# Minibinder mutations against an SgcJ/EcaC family oxidoreductase

A phenylalanine on a β-strand is the most distinctive residue of this site on the target, an SgcJ/EcaC family oxidoreductase from a Xanthomonadales bacterium. The site also takes in helical residues and several acidic and basic side chains. The binder was a helical protein of 81 residues.

Target sequence: MRVPLKALALALALGCPIMTWAASAGSFDDTLKQHLQAISERDLESLLATVGDDLNLIFPNGQLVQGKENFRNIHTEWFADTQWRMEISEVSRSVGADMATVLLKYELRDVPEPGQGNPRSAFLVLVFAKSDDGWRLIHDQNTRITPPSN

Starting binder: MSEADLDFLRALQVVISAGYADAAREIKRGLIWGELTLEEARALFEEHYGDADPEEIQRDAPETVAELADVETLRRILEQP

In silico complex, binder last:
């Protein structure tokens, strides 16, 4: 017996519950929810658990930064700022076997009161790739939505 | 990026780290969102904090060292490809 019986027998012999491990490694939907919830809660380590080592991050001004360490540094500072709040909603998604994209739209305000302050809005494209350890973010692109001129 | 631009970015990050820097945070947001050029951001910063000395503030508040690591990240964000 090669693959399925050996994998099952090994997990039982080591006392590791395969069902628990498989459930926690789960779906793209669970990974996306964790990613967005981590932003809402300013939970840096939970956010980084959903992020690939070599991701792209494109800022609203069009500049590109690469790599998980740069992503960490940027979000460390951003999460330390407790005044902003973000409202984000899903526009669409496309989920394949080993790649997934989601288009979101967000408003970011620099004051804590709901509905206060001038919003900054962007479309957000997130691309996740499935690896052995689960889904990981590989591309994070912010496209600024310019408000109408006065 | 010139040394004067880097000095400005250091001053901006130091003032943000000092915790009473609503205008400095808004200037940084303007840079990240492409609403301000570096020249405009520096001019606004000088209007609000013109007598601020970033080297003096950094010397007197050493806990801002971690925030100054973000100057390099901000430089990368603002430099063209």
């Amino acid at each position: 017996m090669r693959v399925p019986l050996k994998a099952l027998a090994l997990a039982l012999a080591l006392g590791c519950p395969i069902m628990t491990w498989a459930a926690s490694a789960g779906s793209f939907d669970d990974t996306l929810k964790q990613h967005l919830q981590a932003i809402s809660e300013r939970d840096l380590e939970s956010l980084l658990a959903t992020v690939g080592d070599d991701l792209n991050l494109i800022f609203p001004n069009g500049q590109l930064v690469q790599g998980k360490e740069n992503f960490r540094n940027i979000h460390t500072e951003w999460f330390a700022d407790t005044q902003w709040r973000m409202e984000i909603s899903e526009v669409s998604r496309s989920v394949g076997a080993d790649m997934a994209t989601v288009l979101l739209k967000y408003e970011l305000r620099d004051v804590p009161e709901p509905g206060q302050g001038n919003p900054r809005s962007a479309f957000l494209v997130l691309v996740f790739a499935k690896s052995d350890d689960g889904w990981r973010l590989i591309h994070d692109q912010n496209t600024r939505i310019t408000p109408p001129s006065n | 990026m010139s040394e004067a631009d880097l000095d400005f970015l250091r001053a901006l990050q130091v003032v943000i780290s000092a915790g009473y820097a609503d205008a400095a945070r808004e200037i940084k947001r303007g840079l990240i969102w492409g609403e301000l050029t570096l020249e405009e951001a520096r001019a606004l910063f000088e209007e609000h904090y013109g007598d601020a000395d970033p080297e003096e503030i950094q010397r007197d508040a050493p806990e801002t060292v971690a925030e100054l690591a973000d100057v390099e990240t901000l430089r990368r964000i603002l430099e063209q490809p």

All structures and outcomes here were computed, and none was measured in a lab. In the starting model, the binder's Ile32 and Ile77 lay against that phenylalanine, Phe59, and the binder's second helix supplied much of the interface. Each variant was made from the best design so far and compared with it.

Variant 1. At a first pass, Glu35 to Ala with Asp70 to Ser was predicted to hurt binding. The binder's Glu35, in the loop after helix 2, had rested against the target's Arg120 and formed a salt bridge with it. The binder's Asp70 had sat near the like-charged Glu77 of the target. The variant could not be placed reliably. Losing the salt bridge may have outweighed any relief from repulsion, but the mutations were not tested separately.

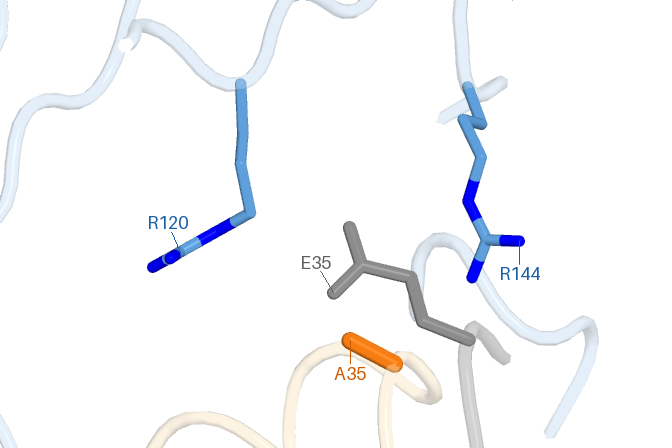
Glu35 to Ala near the target's Arg120 and Arg144, with the old side chain gray, the new one orange and target residues blue. Throughout, dashed lines are the polar contacts of just the one model drawn; the text follows the consensus of the predictions, so the two can differ.

Variant 2. Glu79 to Asp was classed as neutral for predicted affinity. Glu79, in the binder's helix 6, had only grazed the target's Gln63, and the shorter Asp made no lasting contact. There was probably little to lose, and Glu79 stayed.

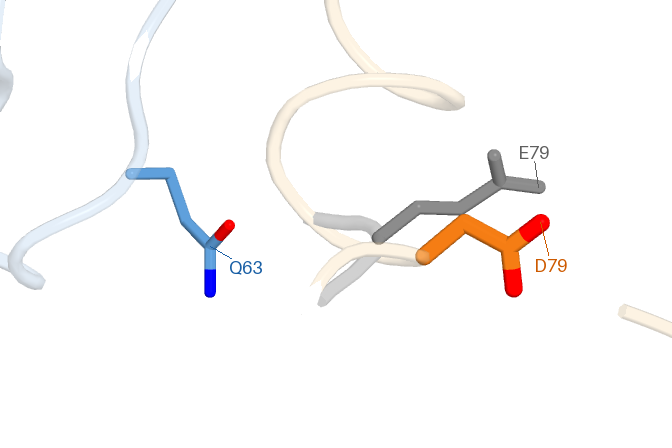
Glu79 to Asp beside the target's Gln63.

Variant 3. Arg29 to Glu with Glu35 to Pro yielded a binder predicted to grip the target less firmly. Arg29, on helix 2, had formed salt bridges with the target's Asp81 and Asp110, and no dependable binding mode emerged for the variant. Glu would face those acids with a like charge, while Pro could not pair with the target's Arg120. Either mutation could have been responsible.

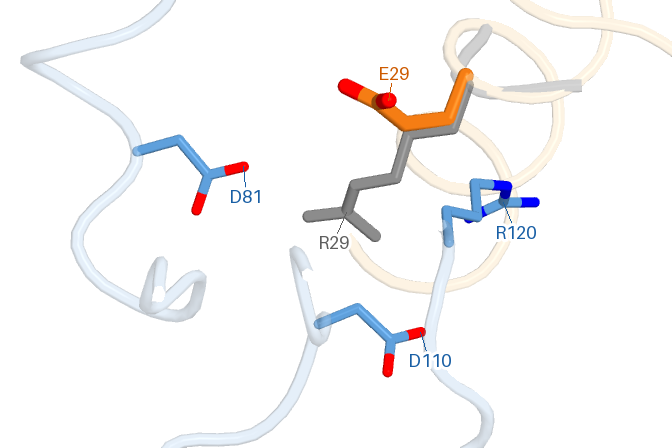
Arg29 to Glu with the target's Asp81, Asp110 and Arg120, the variant overlaid on the earlier design's pose.

Variant 4. The variant combining Gln13 to Met, Tyr20 to His and Thr64 to Glu showed better predicted binding. On helix 1, Gln13 had hydrogen-bonded to the target's Glu77, which Met only brushed. Binder positions 20 (a loop) and 64 (helix 5) had no persistent target contact before or after. The binder's Asp70 no longer sat near the target's Glu77, which may have eased repulsion, while Glu35 lost its packing against Arg120 but kept the salt bridge. No single mutation could be credited, and all three were carried forward.

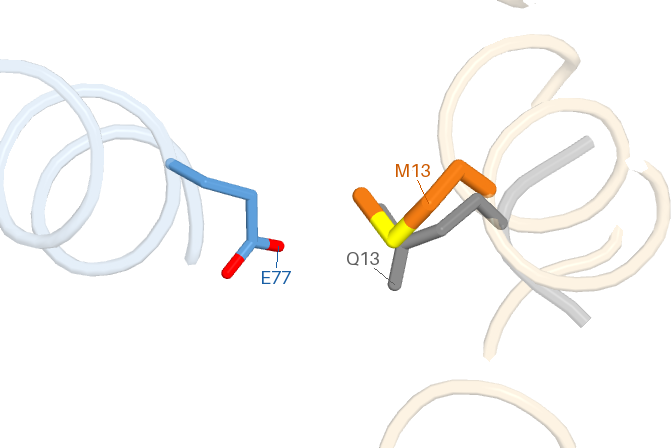
Gln13 to Met beside the target's Glu77.

Variant 5. With Arg25 to Asp, Trp33 to Glu and Glu35 to Val installed, the design was predicted to be a far inferior binder. Trp33, on helix 2, had nestled among the target's Pro60, Tyr106, Arg120, Ser121, Ala122 and Arg144. The binder's Arg25 had paired with the target's Glu77, and Glu35 with Arg120. The variant's placement was uncertain. Losing the broad indole ring was a plausible cause, though both salt bridges were removed with it.

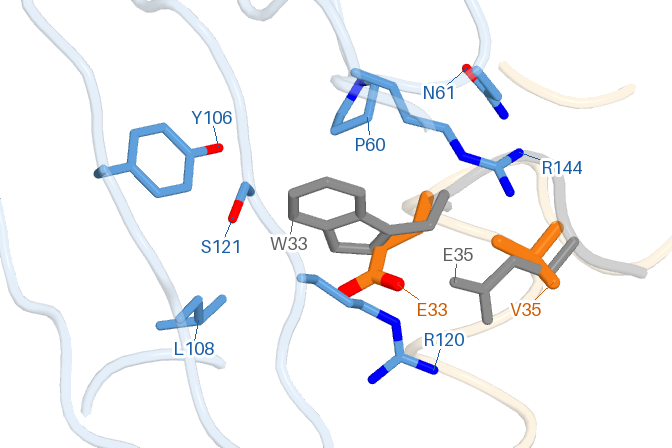
Trp33 to Glu and Glu35 to Val with the target's Pro60, Asn61, Tyr106, Leu108, Arg120, Ser121 and Arg144, the variant overlaid on the earlier design's pose.

Variant 6. Arg25 to Glu seemed to leave predicted binding as it was. Arg25, on helix 2, had formed a salt bridge with the target's Glu77 and leaned on Asp81, whereas Glu held no regular contact. The binder's Asp70 also came near Glu77 again. Tolerance of a charge reversal suggested that this salt bridge contributed little. Arg25 was retained.

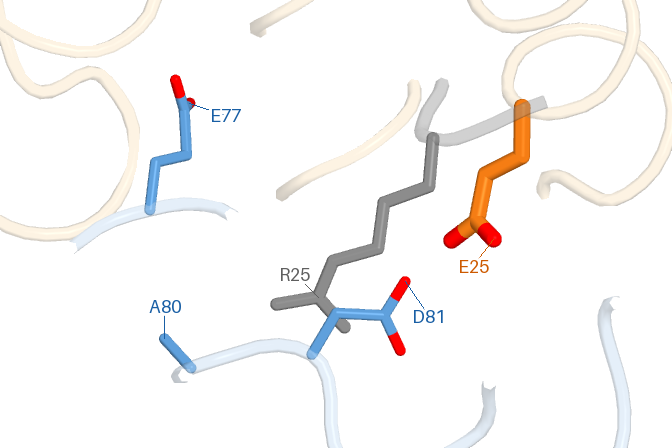
Arg25 to Glu near the target's Glu77, Ala80 and Asp81.

Variant 7. Arg25 to Gln with Ile32 to Val came out as affinity-neutral in the prediction. Gln still lay against the target's Asp81 but gave up the salt bridge. The smaller Val, on helix 2, lost touch with the target's Phe59 while keeping the backbone-to-backbone hydrogen bond with Asn61, which needs no particular side chain. A new backbone hydrogen bond between the binder's Glu79 and the target's Gln63 may have offset the losses. Neither mutation was adopted.

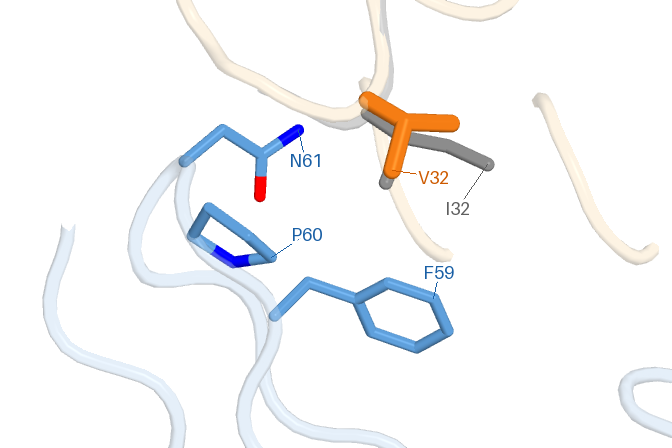
Ile32 to Val with the target's Phe59, Pro60 and Asn61.

Variant 8. Arg25 to Tyr gave a binder expected to hold the target about as firmly. Tyr lay against the target's Asp81 without the salt bridge to Glu77. Elsewhere, the binder's Glu35 settled against the target's Arg120, and its Ile77 gained a backbone hydrogen bond with the target's Asn61. These small adjustments brought no net gain, and Arg25 remained.

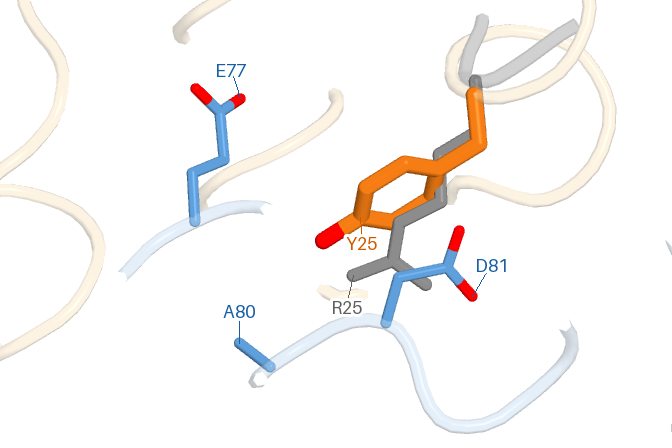
Arg25 to Tyr near the target's Glu77, Ala80 and Asp81.

Variant 9. The Tyr49 to Leu variant showed improved binding in the model. Neither residue at this helix 3 position made lasting contact with the target, but the binder shifted on the site. Its Met1 now lay against the target's Gln63 and made a backbone-to-backbone hydrogen bond with Leu64, and its Leu9 reached Phe59. The binder's Glu26, Thr73 and Arg76 lost their respective contacts with the target's Arg120, Ile74 and Asn70. The effect was presumably indirect, perhaps through altered packing of the binder's helices. Leu49 was kept.

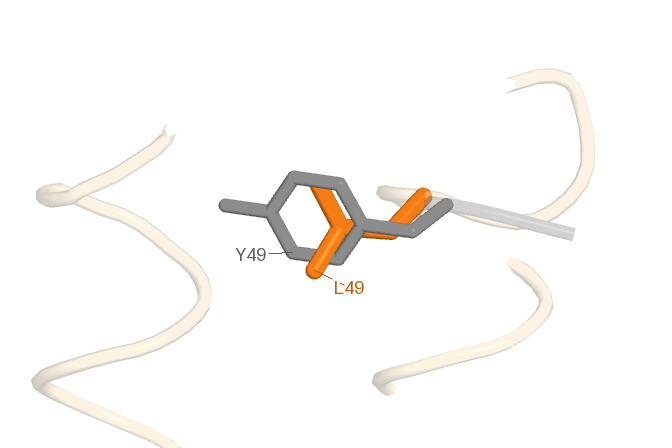
Tyr49 to Leu, with the old binder overlaid on the new pose and no target residue close enough to be drawn.

Variant 10. Once Arg10 to Leu and Asp60 to Ala were in place, the design was a superior binder by prediction. On helix 1, Arg10 had hydrogen-bonded to the target's Asn70, and Leu instead sat against Asn73. Binder position 60, in helix 4, stayed out of regular contact, while the binder's Val65 gained packing against the target's Glu77. Snug nonpolar contact may suit this target helix better than an exposed hydrogen bond, though neither mutation was isolated. Both were carried forward.

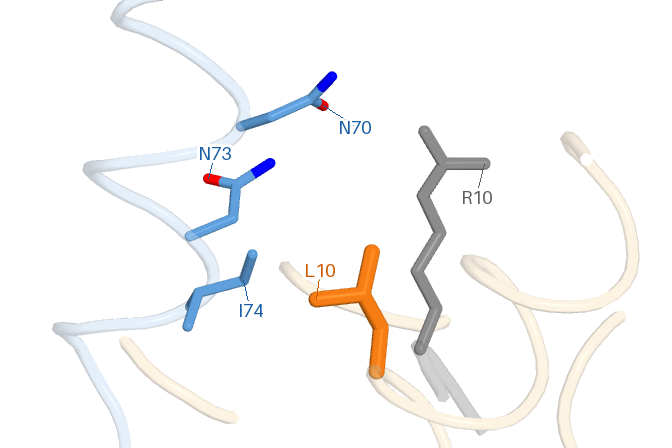
Arg10 to Leu with the target's Asn70, Asn73 and Ile74.

Variant 11. A first look at Ile16 to Ala suggested that it helped predicted binding. Ile16, on helix 1, had pressed against the target's Glu77, and Ala no longer reached it. The binder's Lys28 now lay along Glu77 and gained a salt bridge with Asp81, although Ile32 lost contact with the target's Phe59. Trimming a bulky nonpolar group beside the acid may have made room for a better-matched partner. Ala16 joined the best design so far.

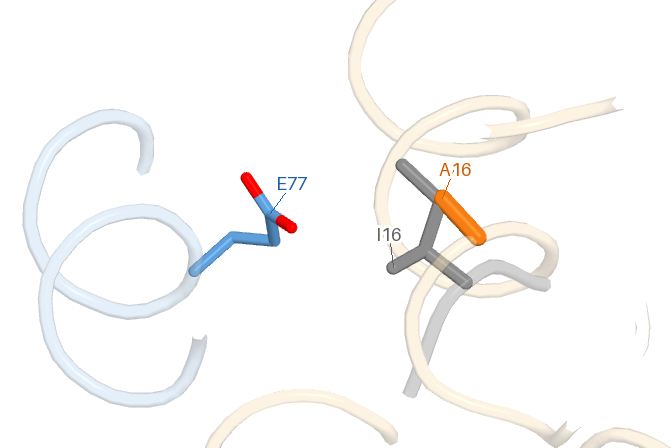
Ile16 to Ala beside the target's Glu77.

Variant 12. Arg25 to Tyr, tried again on the updated design, registered as neutral for computed affinity. By then Arg25 only skimmed the target's Asp81 and Gln83. Tyr hydrogen-bonded to Asp81 and Asp110 and packed against both, as well as Gln83. The added contacts brought no predicted benefit, possibly because covering carboxylates costs them favorable contact with water. Arg25 stayed.

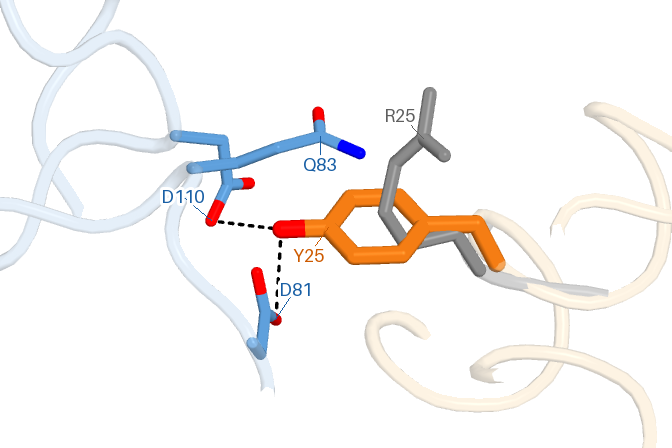
Arg25 to Tyr with the target's Asp81, Gln83 and Asp110.

Variant 13. Met1 to His, Met13 to His and Glu64 to Asp produced a binder predicted to grip far less firmly. The N-terminal Met1 had lain against the target's Gln63 and Val65 and bonded to the backbone of Leu64, whereas His only grazed Gln63. His13 kept contact with the target's Glu77 but traded Ile74 for Thr76. The shorter Asp64 lost Glu64's contact with Thr76.

The binder's Lys28 and Arg29 also lost their respective salt bridges to Asp81 and Asp110. New contacts from its Ala16 and Arg25 to Glu77 apparently did not compensate. The predicted loss could not be assigned to one mutation.

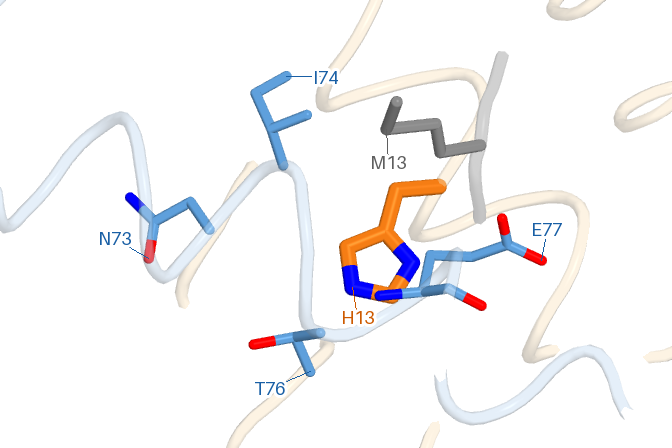
Met13 to His with the target's Asn73, Ile74, Thr76 and Glu77.

Variant 14. The Lys28 to Arg variant showed much poorer predicted binding. Like Lys, Arg at this helix 2 position lay against the target's Glu77 and formed salt bridges with Glu77 and Asp81. The binder's Ile32 even regained contact with Phe59. The contacts did not explain the drop, though the broader guanidinium group may have fitted less well. Lys28 was retained.

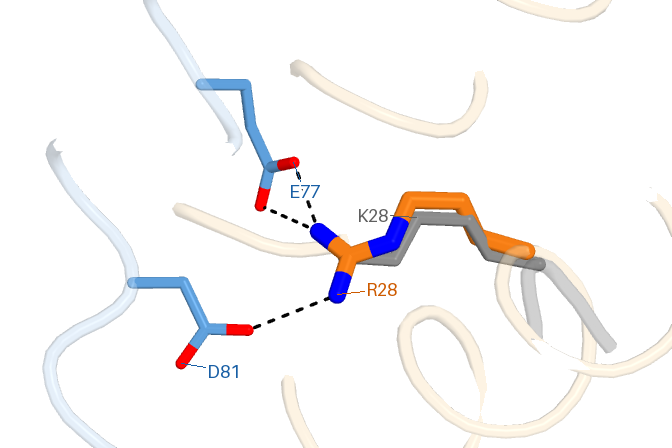
Lys28 to Arg with the target's Glu77 and Asp81.

Variant 15. Carrying Glu35 to Tyr, the design was modelled as a far inferior binder. Glu35 had formed a salt bridge with the target's Arg120, and the variant found no trustworthy position on the target. This lone mutation suggested that the loop needed its negative charge, consistent with the earlier combinations containing Ala, Pro or Val there. The bulk of Tyr may have added to the cost. Glu35 stayed.

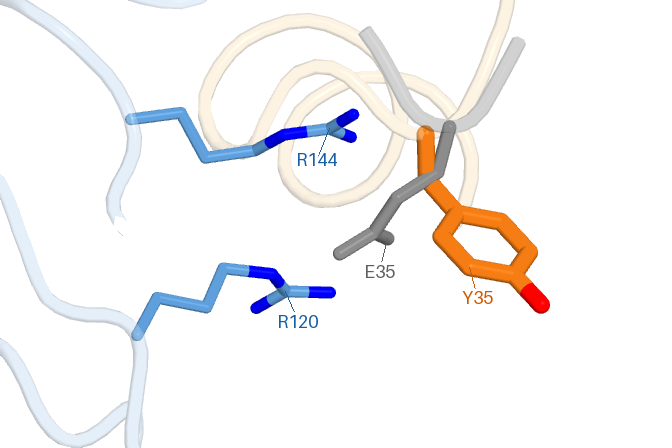
Glu35 to Tyr near the target's Arg120 and Arg144, the variant overlaid on the earlier design's pose.

Variant 16. On a quick reading, Trp33 to Arg badly hurt predicted binding. Trp33 had filled the patch formed by the target's Pro60, Tyr106, Leu108, Arg120, Ser121, Ala122 and Arg144, with a backbone hydrogen bond to Arg144. The variant could not be positioned with confidence. Arg would bring positive charge beside the target's arginines, but the earlier variant containing Glu33 had also fared poorly, so loss of the large aromatic surface was the likelier shared cause. Trp33 was kept.

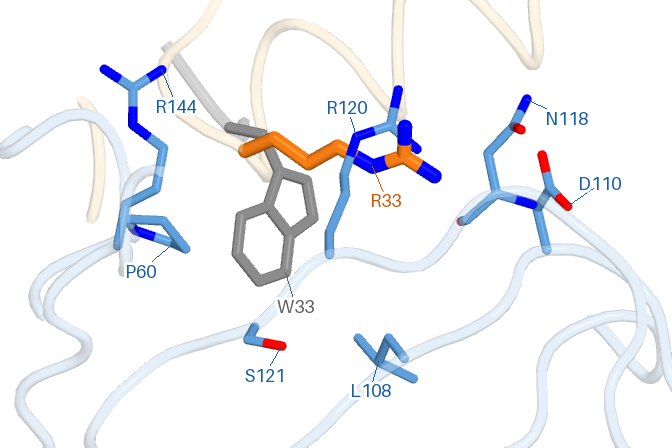
Trp33 to Arg with the target's Pro60, Leu108, Asp110, Asn118, Arg120, Ser121 and Arg144, the variant overlaid on the earlier design's pose.

Variant 17. Glu26 to Asp was rated neutral in predicted affinity. This helix 2 residue had lost its salt bridge with the target's Arg120 when the binder shifted, and neither acid now made persistent contact. Shortening it probably changed little, and Glu26 remained.

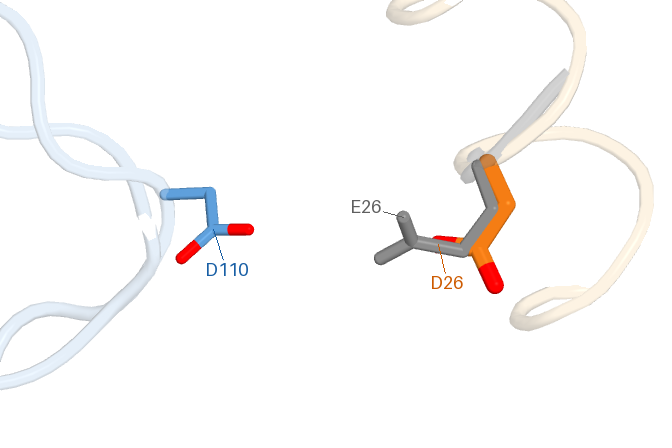
Glu26 to Asp near the target's Asp110.

Variant 18. Leu68 to Asn yielded a binder expected to hold the target less firmly. Leu68, on helix 5, had rested against the target's Asn73. Asn kept that contact and added a hydrogen bond to the backbone of Asn73. The bond may not have repaid the loss of nonpolar surface and the cost of burying an amide. Leu68 was retained.

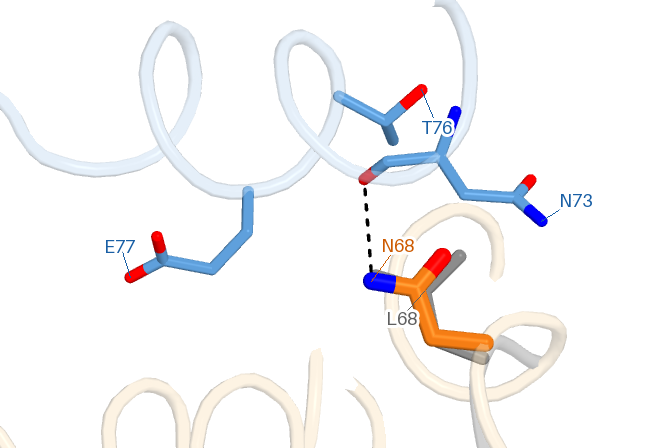
Leu68 to Asn with the target's Asn73, Thr76 and Glu77.

The best design overall was variant 11, which carried Arg10 to Leu, Gln13 to Met, Ile16 to Ala, Tyr20 to His, Tyr49 to Leu, Asp60 to Ala and Thr64 to Glu. It was predicted to bind far better than the starting design, with a confidently modelled interface.

Final binder: MSEADLDFLLALMVVASAGHADAAREIKRGLIWGELTLEEARALFEEHLGDADPEEIQRAAPEEVAELADVETLRRILEQP

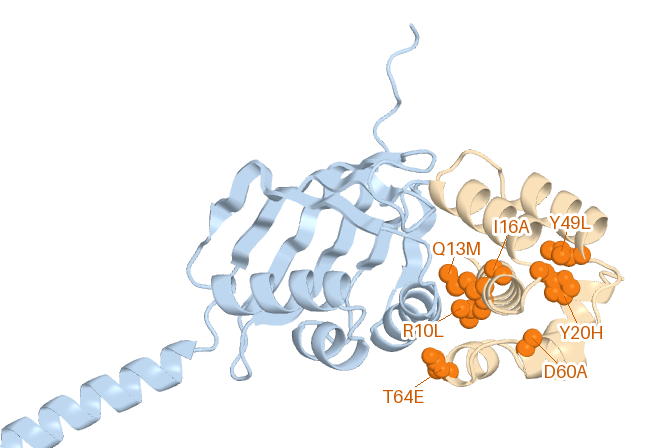
The whole final complex, with the target pale blue, the binder pale orange and side chains that differ from the start as orange spheres.

The predictions favored a binder anchored by helix 2 and the loop after it. That meant Trp at 33 in the target's patch around Tyr106 and Arg144, Glu at 35 opposite Arg120, and Lys specifically at 28 for Glu77 and Asp81. The binder's Arg29 paired with Asp81 and Asp110, though it was never mutated alone. Binder residues 31 and 32 made backbone hydrogen bonds with the target's Asn61.

Along the target's helix from Asn73 to Glu77, the predictions favored mostly nonpolar side chains (the binder's Leu10, Met13, Val65 and Leu68), alongside Glu64 and a small residue at 16. Of these, only positions 16 and 68 were tested singly. The binder's Leu9 covered the target's Phe59, its Met1 lay along the neighboring strand, and Leu at 49 seemed to support this placement from a distance.

The changes to avoid, by prediction, were a charged residue in place of Trp33, removal of the acid at 35, Arg at 28 and Asn at 68. Binder positions 25, 26 and 79 tolerated the single mutations tried, and extra hydrogen bonds alone did not improve predicted binding.